Researcher: The site on this DUF4326 domain-containing protein mixes aromatic and aliphatic side chains with arginines and acidic residues. How does an antibody Fv cover the greasy parts while satisfying the polar groups beside them?

The target is: MSPKRVQRTRNTTPGMLPGAVYVGRPTKWGNPWRITPETNHAMPFGRGAVVHHITEDAILGHFAAADAAHWAVQAYRRDLTDELVAAARAELRGRDLACWCRLDQPCHGDVLLAIANDLEGQHV

The starting antibody is: VH: QVQLVQSGAEVKKPGASVKVSCKAFGYTFTLNPIHWVRQAPGQGLEWVGWIIPYSGNTRYAQKFQGRVTMTRDTSISTAYMELSRLRSDDTAVYYCARTSLFLPGFGFAYWGQGTMVTVSS VL: DIQMTQSPSSVSASVGDRVTIACQASQSIGSYLNWYQQRPGKAPQLLIYKASSLLSGVPSRFSGSGSGTDFTLTINSLQPEDFATYYCQQSDPNSVTFGGGTKLEIK

Predicted starting complex, target first:
């Protein structure tokens, strides 16, 4: 069985995800990049969103709403440290990863799965 | 391991279009954007744009707006860049590239071998 | 768009020399600057990411420094294989830009 991402919901009890590691905030695994819908509708192709850092008053950019989750995940990846990569390999290898993200959306858990299980064969 | 393999060289006349392909190997194609970069002979590197394979959405450098179209086919892990209304100054090597999933920052860790496009009258 | 100004445009140097290449951004880019080496007839290769981090397999004679707007690539004790063109790159996902390049030639 290949390790996978599982979704945590409000109805999930601690025993319903046995063997899964929670990787959302506030754990060290959490994604500090947040998505805020744009209310001014400046985007020419529909609703937009801003991808921004929750604590550092930094903006990655303005994107179509449909791509915002993707870019929040790319910002997570951009900011990875060697320490977090080493920790993912040591602690998350072979483990299912739980977060609040829907399984049909991009999630930083997908990055952690790839790192922990060497899916690209990259070394930092 | 991760590899990007591009289509072969093209010779085109002014006013024509060219479509370059970039086939991805060794990773989940939908995880990272594919970038396109060109380099005219003896010149520097010039970013053309990116495509997100997950959604098919794109962003183009302003200079290419209206002339470039990037697409992908996820079933064969292939990205495409089409440049229309070609001129002689579009003669360049066109590269596809992507970031590493593991490296901090958005550095392009993987590059295709390049596709020479020659536009001659 | 963020403009990247790279200097010098070319430099002649000998094996064993120390060379410094500068890159300046038109606005702050934090530490999100990358350096590439391009040998003639080859695709660029990433050398340094996030201003100062060496890609695995890059010799320790390469180093990068800087943050904000001013960045430097330094090559200590040049080797024959280091004669190439070097590019800096800022990687804002809205608009990626490269420096104009620095051609490092054997003297």
């Amino acid at each position: 069985m290949s390790p996978k991402r599982v979704q945590r919901t409000r109805n999930t009890t601690p025993g319903m995800l046995p063997g899964a590691v929670y990787v959302g905030r506030p754990t060290k695994w959490g994604n500090p990049w947040r998505i805020t819908p744009e209310t001014n509708h400046a985007m020419p192709f529909g609703r937009g969103a801003v991808v921004h850092h929750i604590t550092e008053d930094a903006i990655l950019g303005h994107f179509a709403a449909a791509d915002a989750a993707h870019w929040a995940v790319q910002a997570y990846r951009r900011d990875l440290t060697d320490e977090l990569v080493a920790a993912a390999r040591a602690e998350l290898r072979g483990r299912d990863l739980a977060c609040w993200c829907r399984l049909d959306q991009p999630c930083h858990g997908d990055v952690l799965l790839a790192i922990a299980n060497d899916l690209e064969g990259q070394h930092v | 391991q991760v590899q990007l393999v591009q289509s072969g060289a093209e010779v085109k006349k002014p006013g024509a279009s060219v479509k370059v392909s970039c086939k991805a190997f060794g990773y989940t194609f939908t995880l990272n954007p594919i970038h396109w970069v060109r380099q005219a002979p003896g010149q520097g590197l010039e970013w053309v744009g990116w495509i997100i394979p997950y959604s098919g959405n794109t962003r183009y450098a302003q200079k290419f707006q209206g002339r470039v179209t990037m697409t992908r086919d996820t079933s064969i892990s292939t990205a495409y860049m089409e440049l229309s209304r070609l001129r002689s100054d579009d003669t360049a090597v066109y590269y596809c590239a992507r970031t590493s999933l593991f490296l901090p920052g958005f550095g392009f860790a993987y590059w295709g071998q390049g596709t020479m496009v020659t536009v001659s009258s | 768009d963020i403009q990247m100004t790279q200097s010098p445009s070319s430099v002649s140097a000998s094996v064993g020399d120390r060379v410094t290449i500068a890159c300046q951004a038109s606005q702050s880019i934090g530490s999100y600057l990358n350096w590439y080496q391009q040998r003639p007839g080859k695709a660029p290769q990433l050398l340094i990411y996030k201003a100062s981090s060496l890609l695995s397999g890059v010799p320790s004679r390469f180093s990068g420094s800087g943050s904000g707007t001013d960045f430097t690539l330094t090559i200590n004790s040049l080797q024959p294989e280091d004669f190439a063109t070097y590019y800096c790159q800022q990687s804002d996902p809205n608009s990626v830009t490269f420096g104009g390049g620095t051609k490092l030639e054997i003297k």

Modeller: We can compare mutants, each against the parent sequence, meaning the best design so far. Structures are computed, and each swap's effect is inferred from the modelled interface, not measured. Numbering is sequential along each chain, and antibody residues are marked heavy or light.

Researcher: What happens with tyrosine in place of both heavy Pro104 and heavy Phe106, in CDR-H3?

Modeller: Computed binding goes down. In the parent sequence, the proline rests on target Leu80, and the phenylalanine on target Gln74 and Arg78. The mutant cannot be placed reliably, so its contacts offer no explanation.

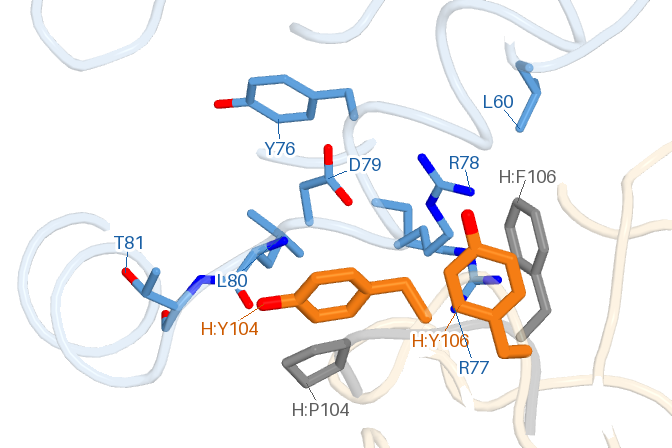
Tyrosines in place of heavy Pro104 and Phe106, laid onto the parent pose near target Arg78 and Leu80, with old side chains gray, new ones orange and target residues blue. Dashes in these pictures mark polar contacts in a single prediction; the text follows the consensus of the predictions, so the two can differ.

Researcher: And threonine in place of heavy Pro33 in CDR-H1, with tyrosine in place of light Asn94 in CDR-L3?

Modeller: Predicted binding is greatly improved, and both swaps are carried forward. The proline lies against target His70 and Trp71, whereas threonine hydrogen-bonds to His70. The asparagine bonds to the target backbone at Leu60; tyrosine bonds to it at His62 and also covers Gly61 and Phe63. Heavy Tyr54 gains contact with target Asp104 and Gln105 too. Either swap, or both, could be responsible.

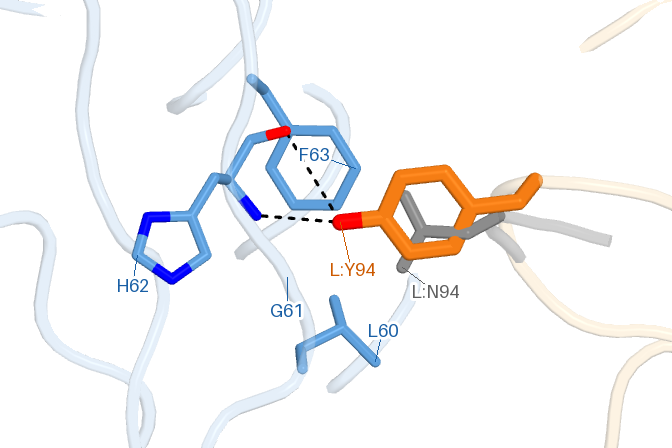
Tyrosine in place of light Asn94, with target Leu60, Gly61, His62 and Phe63.

Researcher: What about isoleucine in place of both heavy Thr33 and, in CDR-H3, heavy Thr99?

Modeller: That mutant ranks worse. The threonines hydrogen-bond to target His70 and Arg77 respectively. The isoleucines still touch those residues but have no hydroxyl, and the backbone bond from heavy Leu31 to target Gln74 also goes. Nonpolar contact seems a poor trade for these bonds, though the swaps cannot be separated.

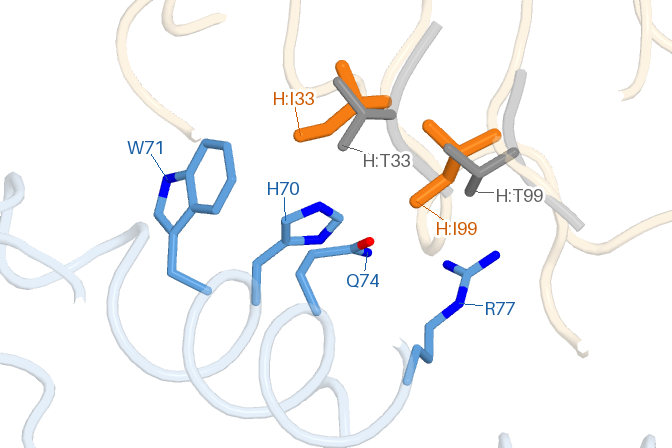
Isoleucines in place of heavy Thr33 and Thr99, with target His70, Trp71, Gln74 and Arg77.

Researcher: How does tyrosine in place of heavy Ser55, in CDR-H2, fare?

Modeller: Computed binding drops sharply. Serine hydrogen-bonds to target Asp67, while the mutant has no dependable pose. The ring may be too bulky for a spot that suits a short polar group, but that is an inference.

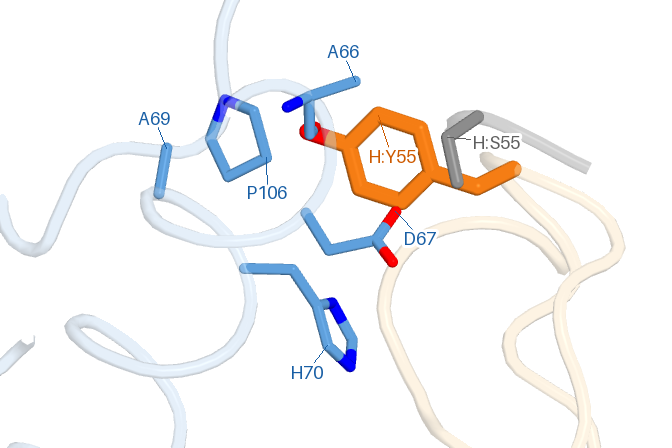
Tyrosine in place of heavy Ser55, with target Asp67, His70 and Pro106.

Researcher: Take serine in place of heavy Leu101 in CDR-H3, together with glutamine in place of light Tyr94.

Modeller: The pair is computed to be unfavorable. Leucine sits against target Arg77 and Glu120; serine makes hydrogen bonds to both but gives up the packing. Glutamine keeps contact with target Phe63 while losing Gly61 and the His62 backbone bond. Heavy Phe102 and Tyr110 also lose interactions with target Glu120. Reduced surface contact at either position could explain the decline.

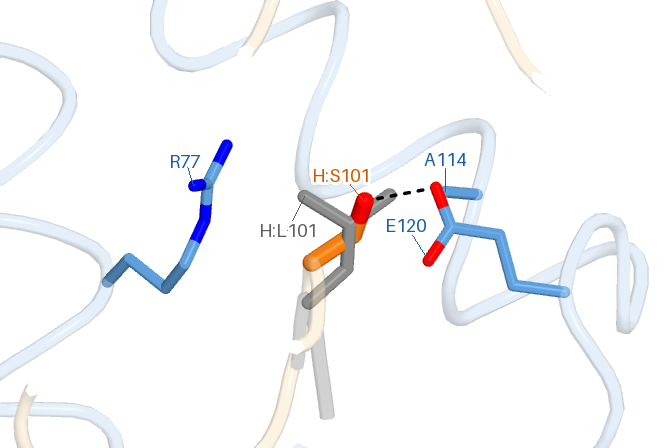
Serine in place of heavy Leu101, with target Arg77, Ala114 and Glu120.

Researcher: What does phenylalanine in place of heavy Tyr54, in CDR-H2, do?

Modeller: Predicted binding is essentially unchanged, and the parent sequence stays. Both rings lie along target Asp104, Gln105 and Pro106. The hydroxyl's bond to the Asp104 backbone disappears, as do bonds from heavy Tyr110 to target Glu120 and Gln122, so these appear dispensable here.

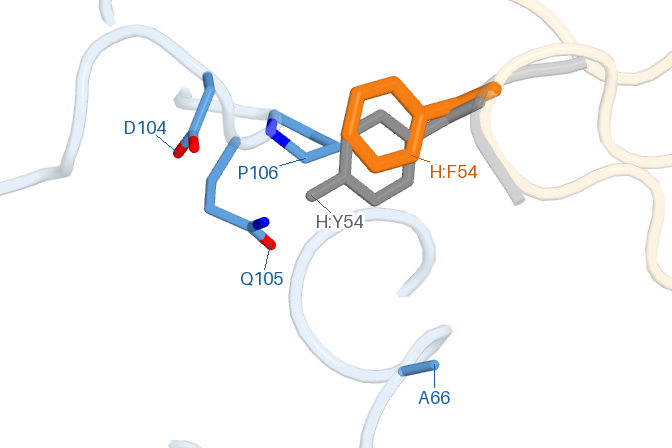
Phenylalanine in place of heavy Tyr54, with target Asp104, Gln105 and Pro106.

Researcher: And arginine in place of heavy Leu101?

Modeller: It ranks far worse. Like leucine, arginine contacts target Arg77 and Glu120, and it even forms a salt bridge with Glu120. However, the backbone bond to Glu120 goes, along with heavy Tyr110's hydrogen bonds. Since the previous mutant tolerates the latter loss, a likelier cost is holding a long, positive side chain beside target Arg77.

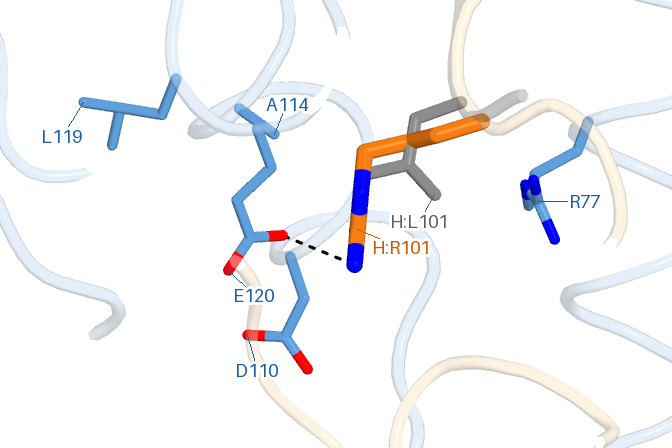
Arginine in place of heavy Leu101, with target Arg77, Ala114 and Glu120.

Researcher: What about aspartate in place of light Tyr94?

Modeller: Predicted binding is reduced. Tyrosine spans target Gly61, His62 and Phe63, whereas the short aspartate finds no lasting partner. This lone swap suggests that the ring's reach and surface matter, consistent with the asparagine and glutamine versions.

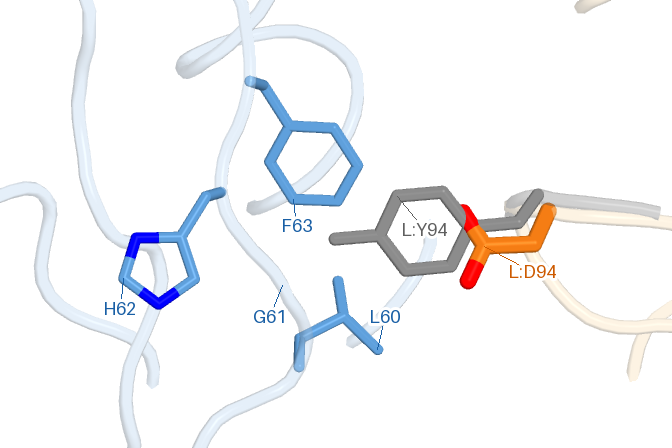
Aspartate in place of light Tyr94, with target Gly61, His62 and Phe63.

Researcher: And aspartate in place of heavy Phe106?

Modeller: Computed binding goes up, making this the parent sequence. The ring leans on target Gln74 and Arg78, while aspartate only grazes Arg78. Negative charge plausibly suits the neighborhood of target Arg77 and Arg78. The loop's contacts also shift: heavy Ser100 bonds to target Glu120, heavy Leu101 moves from target Arg77 to Ala114, and heavy Arg98 no longer sits close to the like charge of target Arg77.

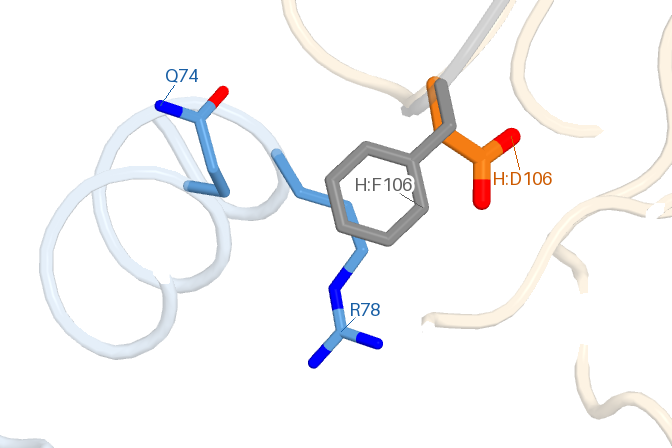
Aspartate in place of heavy Phe106, with target Gln74 and Arg78.

Researcher: How about alanine in place of heavy Phe102, in the same loop?

Modeller: The swap is computed to be favorable and is kept. Phenylalanine touches target Ile115 and Gln122; alanine nestles against Ala114 and Ile115. Heavy Tyr110 gains a bond to the backbone of target Glu120, and light Tyr32 gains packing against target Asp79. A methyl group may let the loop settle more comfortably on this helix.

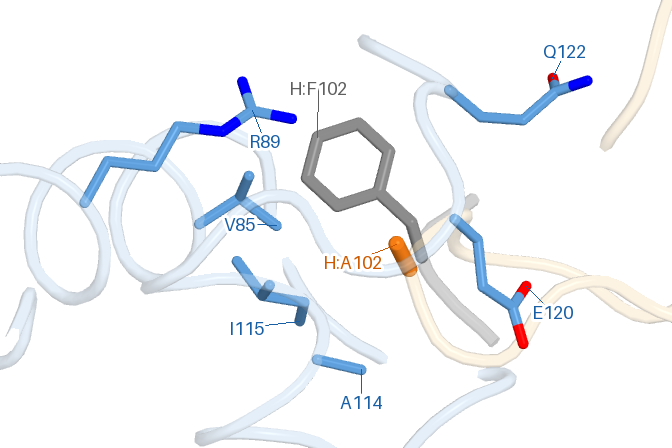
Alanine in place of heavy Phe102, with target Ala114, Ile115 and Gln122.

Researcher: What follows from glutamine in place of heavy Ile52, in CDR-H2?

Modeller: The mutant ranks worse. Isoleucine fits against target Asp67, His70 and Trp71. Glutamine adds a hydrogen bond to His70 but leaves Trp71. Farther off, heavy Asp106 gains a salt bridge with target Arg78, while heavy Leu101 loses target Ala114. The new polar contacts apparently do not repay the lost nonpolar ones.

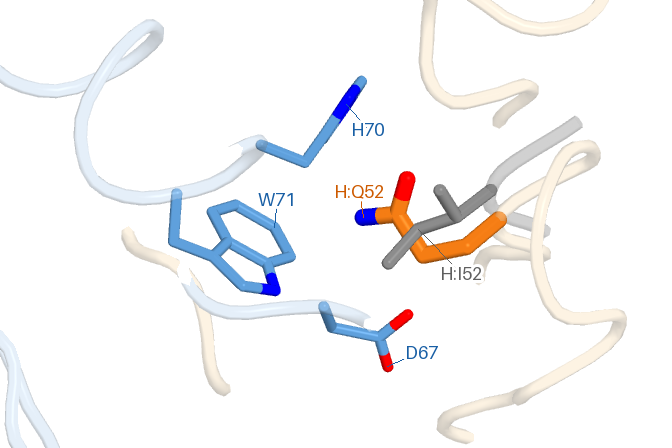
Glutamine in place of heavy Ile52, with target Asp67, His70 and Trp71.

Researcher: And glutamine in place of light Ser56, in CDR-L2?

Modeller: Computed binding holds about level, so serine stays. It only brushes target His123, and glutamine merely skims Gln122 and His123, which suggests a peripheral position.

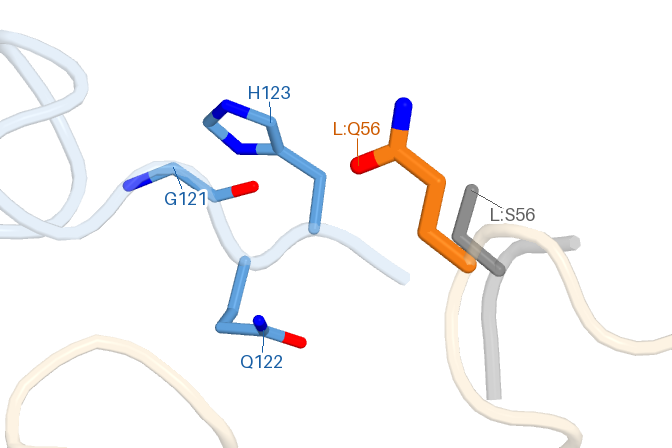
Glutamine in place of light Ser56, with target Gly121, Gln122 and His123.

Researcher: What about phenylalanine in place of light Ser31, in CDR-L1?

Modeller: It ranks about the same and is not kept. Neither side chain makes persistent contact with the target, so the added ring seems to have nothing to cover.

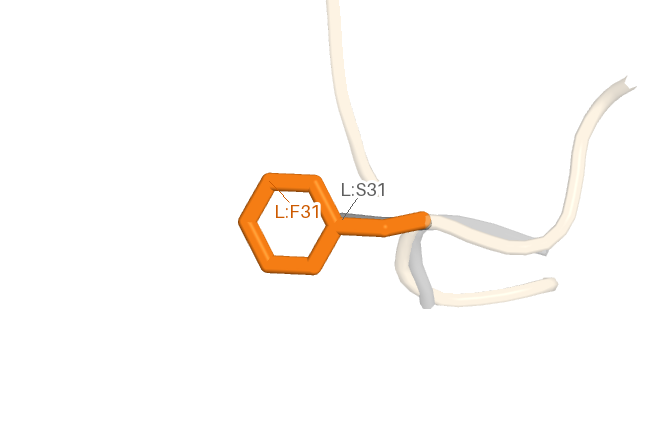
Phenylalanine in place of light Ser31, with no target residue near enough to draw.

Researcher: And glutamine in place of light Leu55, in CDR-L2?

Modeller: Predicted binding is reduced. Leucine hardly reaches target Gln122, glutamine makes no stable contact, and the antibody adopts a different pose. So slight a direct contact does not explain the result.

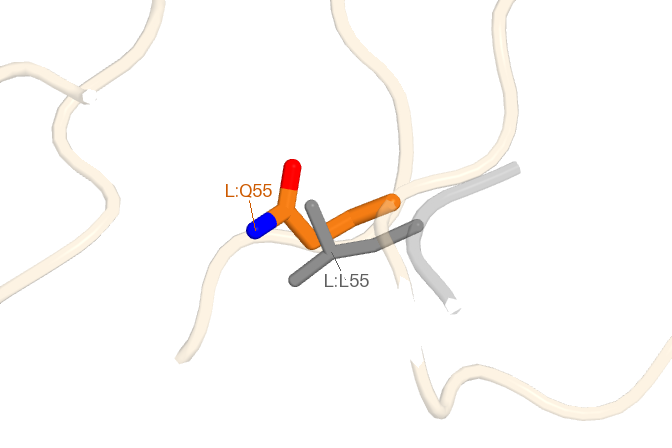
Glutamine in place of light Leu55, with the parent antibody laid onto the new pose and no target residue near enough to draw.

Researcher: Which design ranks best overall?

Modeller: The one carrying heavy Thr33, Ala102 and Asp106 with light Tyr94. It ranks far better than the start, and its interface is predicted with confidence.

Its sequence is: VH: QVQLVQSGAEVKKPGASVKVSCKAFGYTFTLNTIHWVRQAPGQGLEWVGWIIPYSGNTRYAQKFQGRVTMTRDTSISTAYMELSRLRSDDTAVYYCARTSLALPGDGFAYWGQGTMVTVSS VL: DIQMTQSPSSVSASVGDRVTIACQASQSIGSYLNWYQQRPGKAPQLLIYKASSLLSGVPSRFSGSGSGTDFTLTINSLQPEDFATYYCQQSDPYSVTFGGGTKLEIK

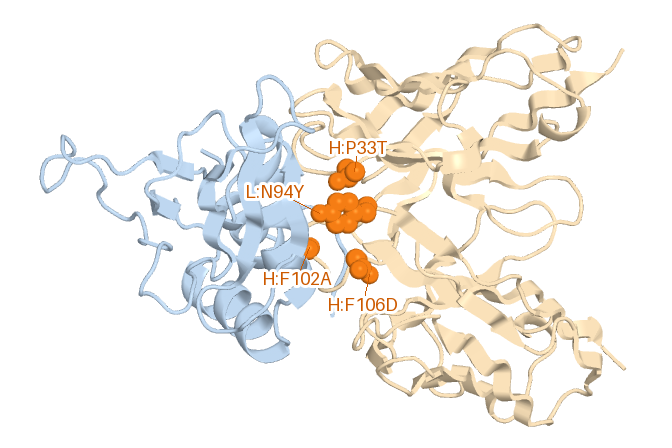
The whole final complex, with the target pale blue, the antibody pale orange and side chains that differ from the start as orange spheres.

Researcher: So what does this target want from a binder?

Modeller: Around target Asp67, His70 and Trp71, the predictions favor nonpolar cover, as from heavy Ile52, flanked by small hydrogen-bonding groups: heavy Ser55 and probably Thr33, which is never changed alone. Along target Gly61 to Phe63, they favor light Tyr94, which combines a ring with a bond to the backbone. At heavy position 54, tyrosine and phenylalanine serve equally.

In CDR-H3, they favor leucine at heavy 101 and a small alanine at heavy 102 against the target helix bearing Ala114, aspartate at heavy 106 near the target's arginines, and probably heavy Thr99 bonding to target Arg77.

They argue against a bulky ring at heavy 55, arginine at heavy 101, aspartate at light 94, and glutamine at heavy 52 or light 55. The swaps at light 31 and 56 offer nothing. An added hydrogen bond or salt bridge does not by itself improve predicted binding here, so weigh it against the contacts it displaces.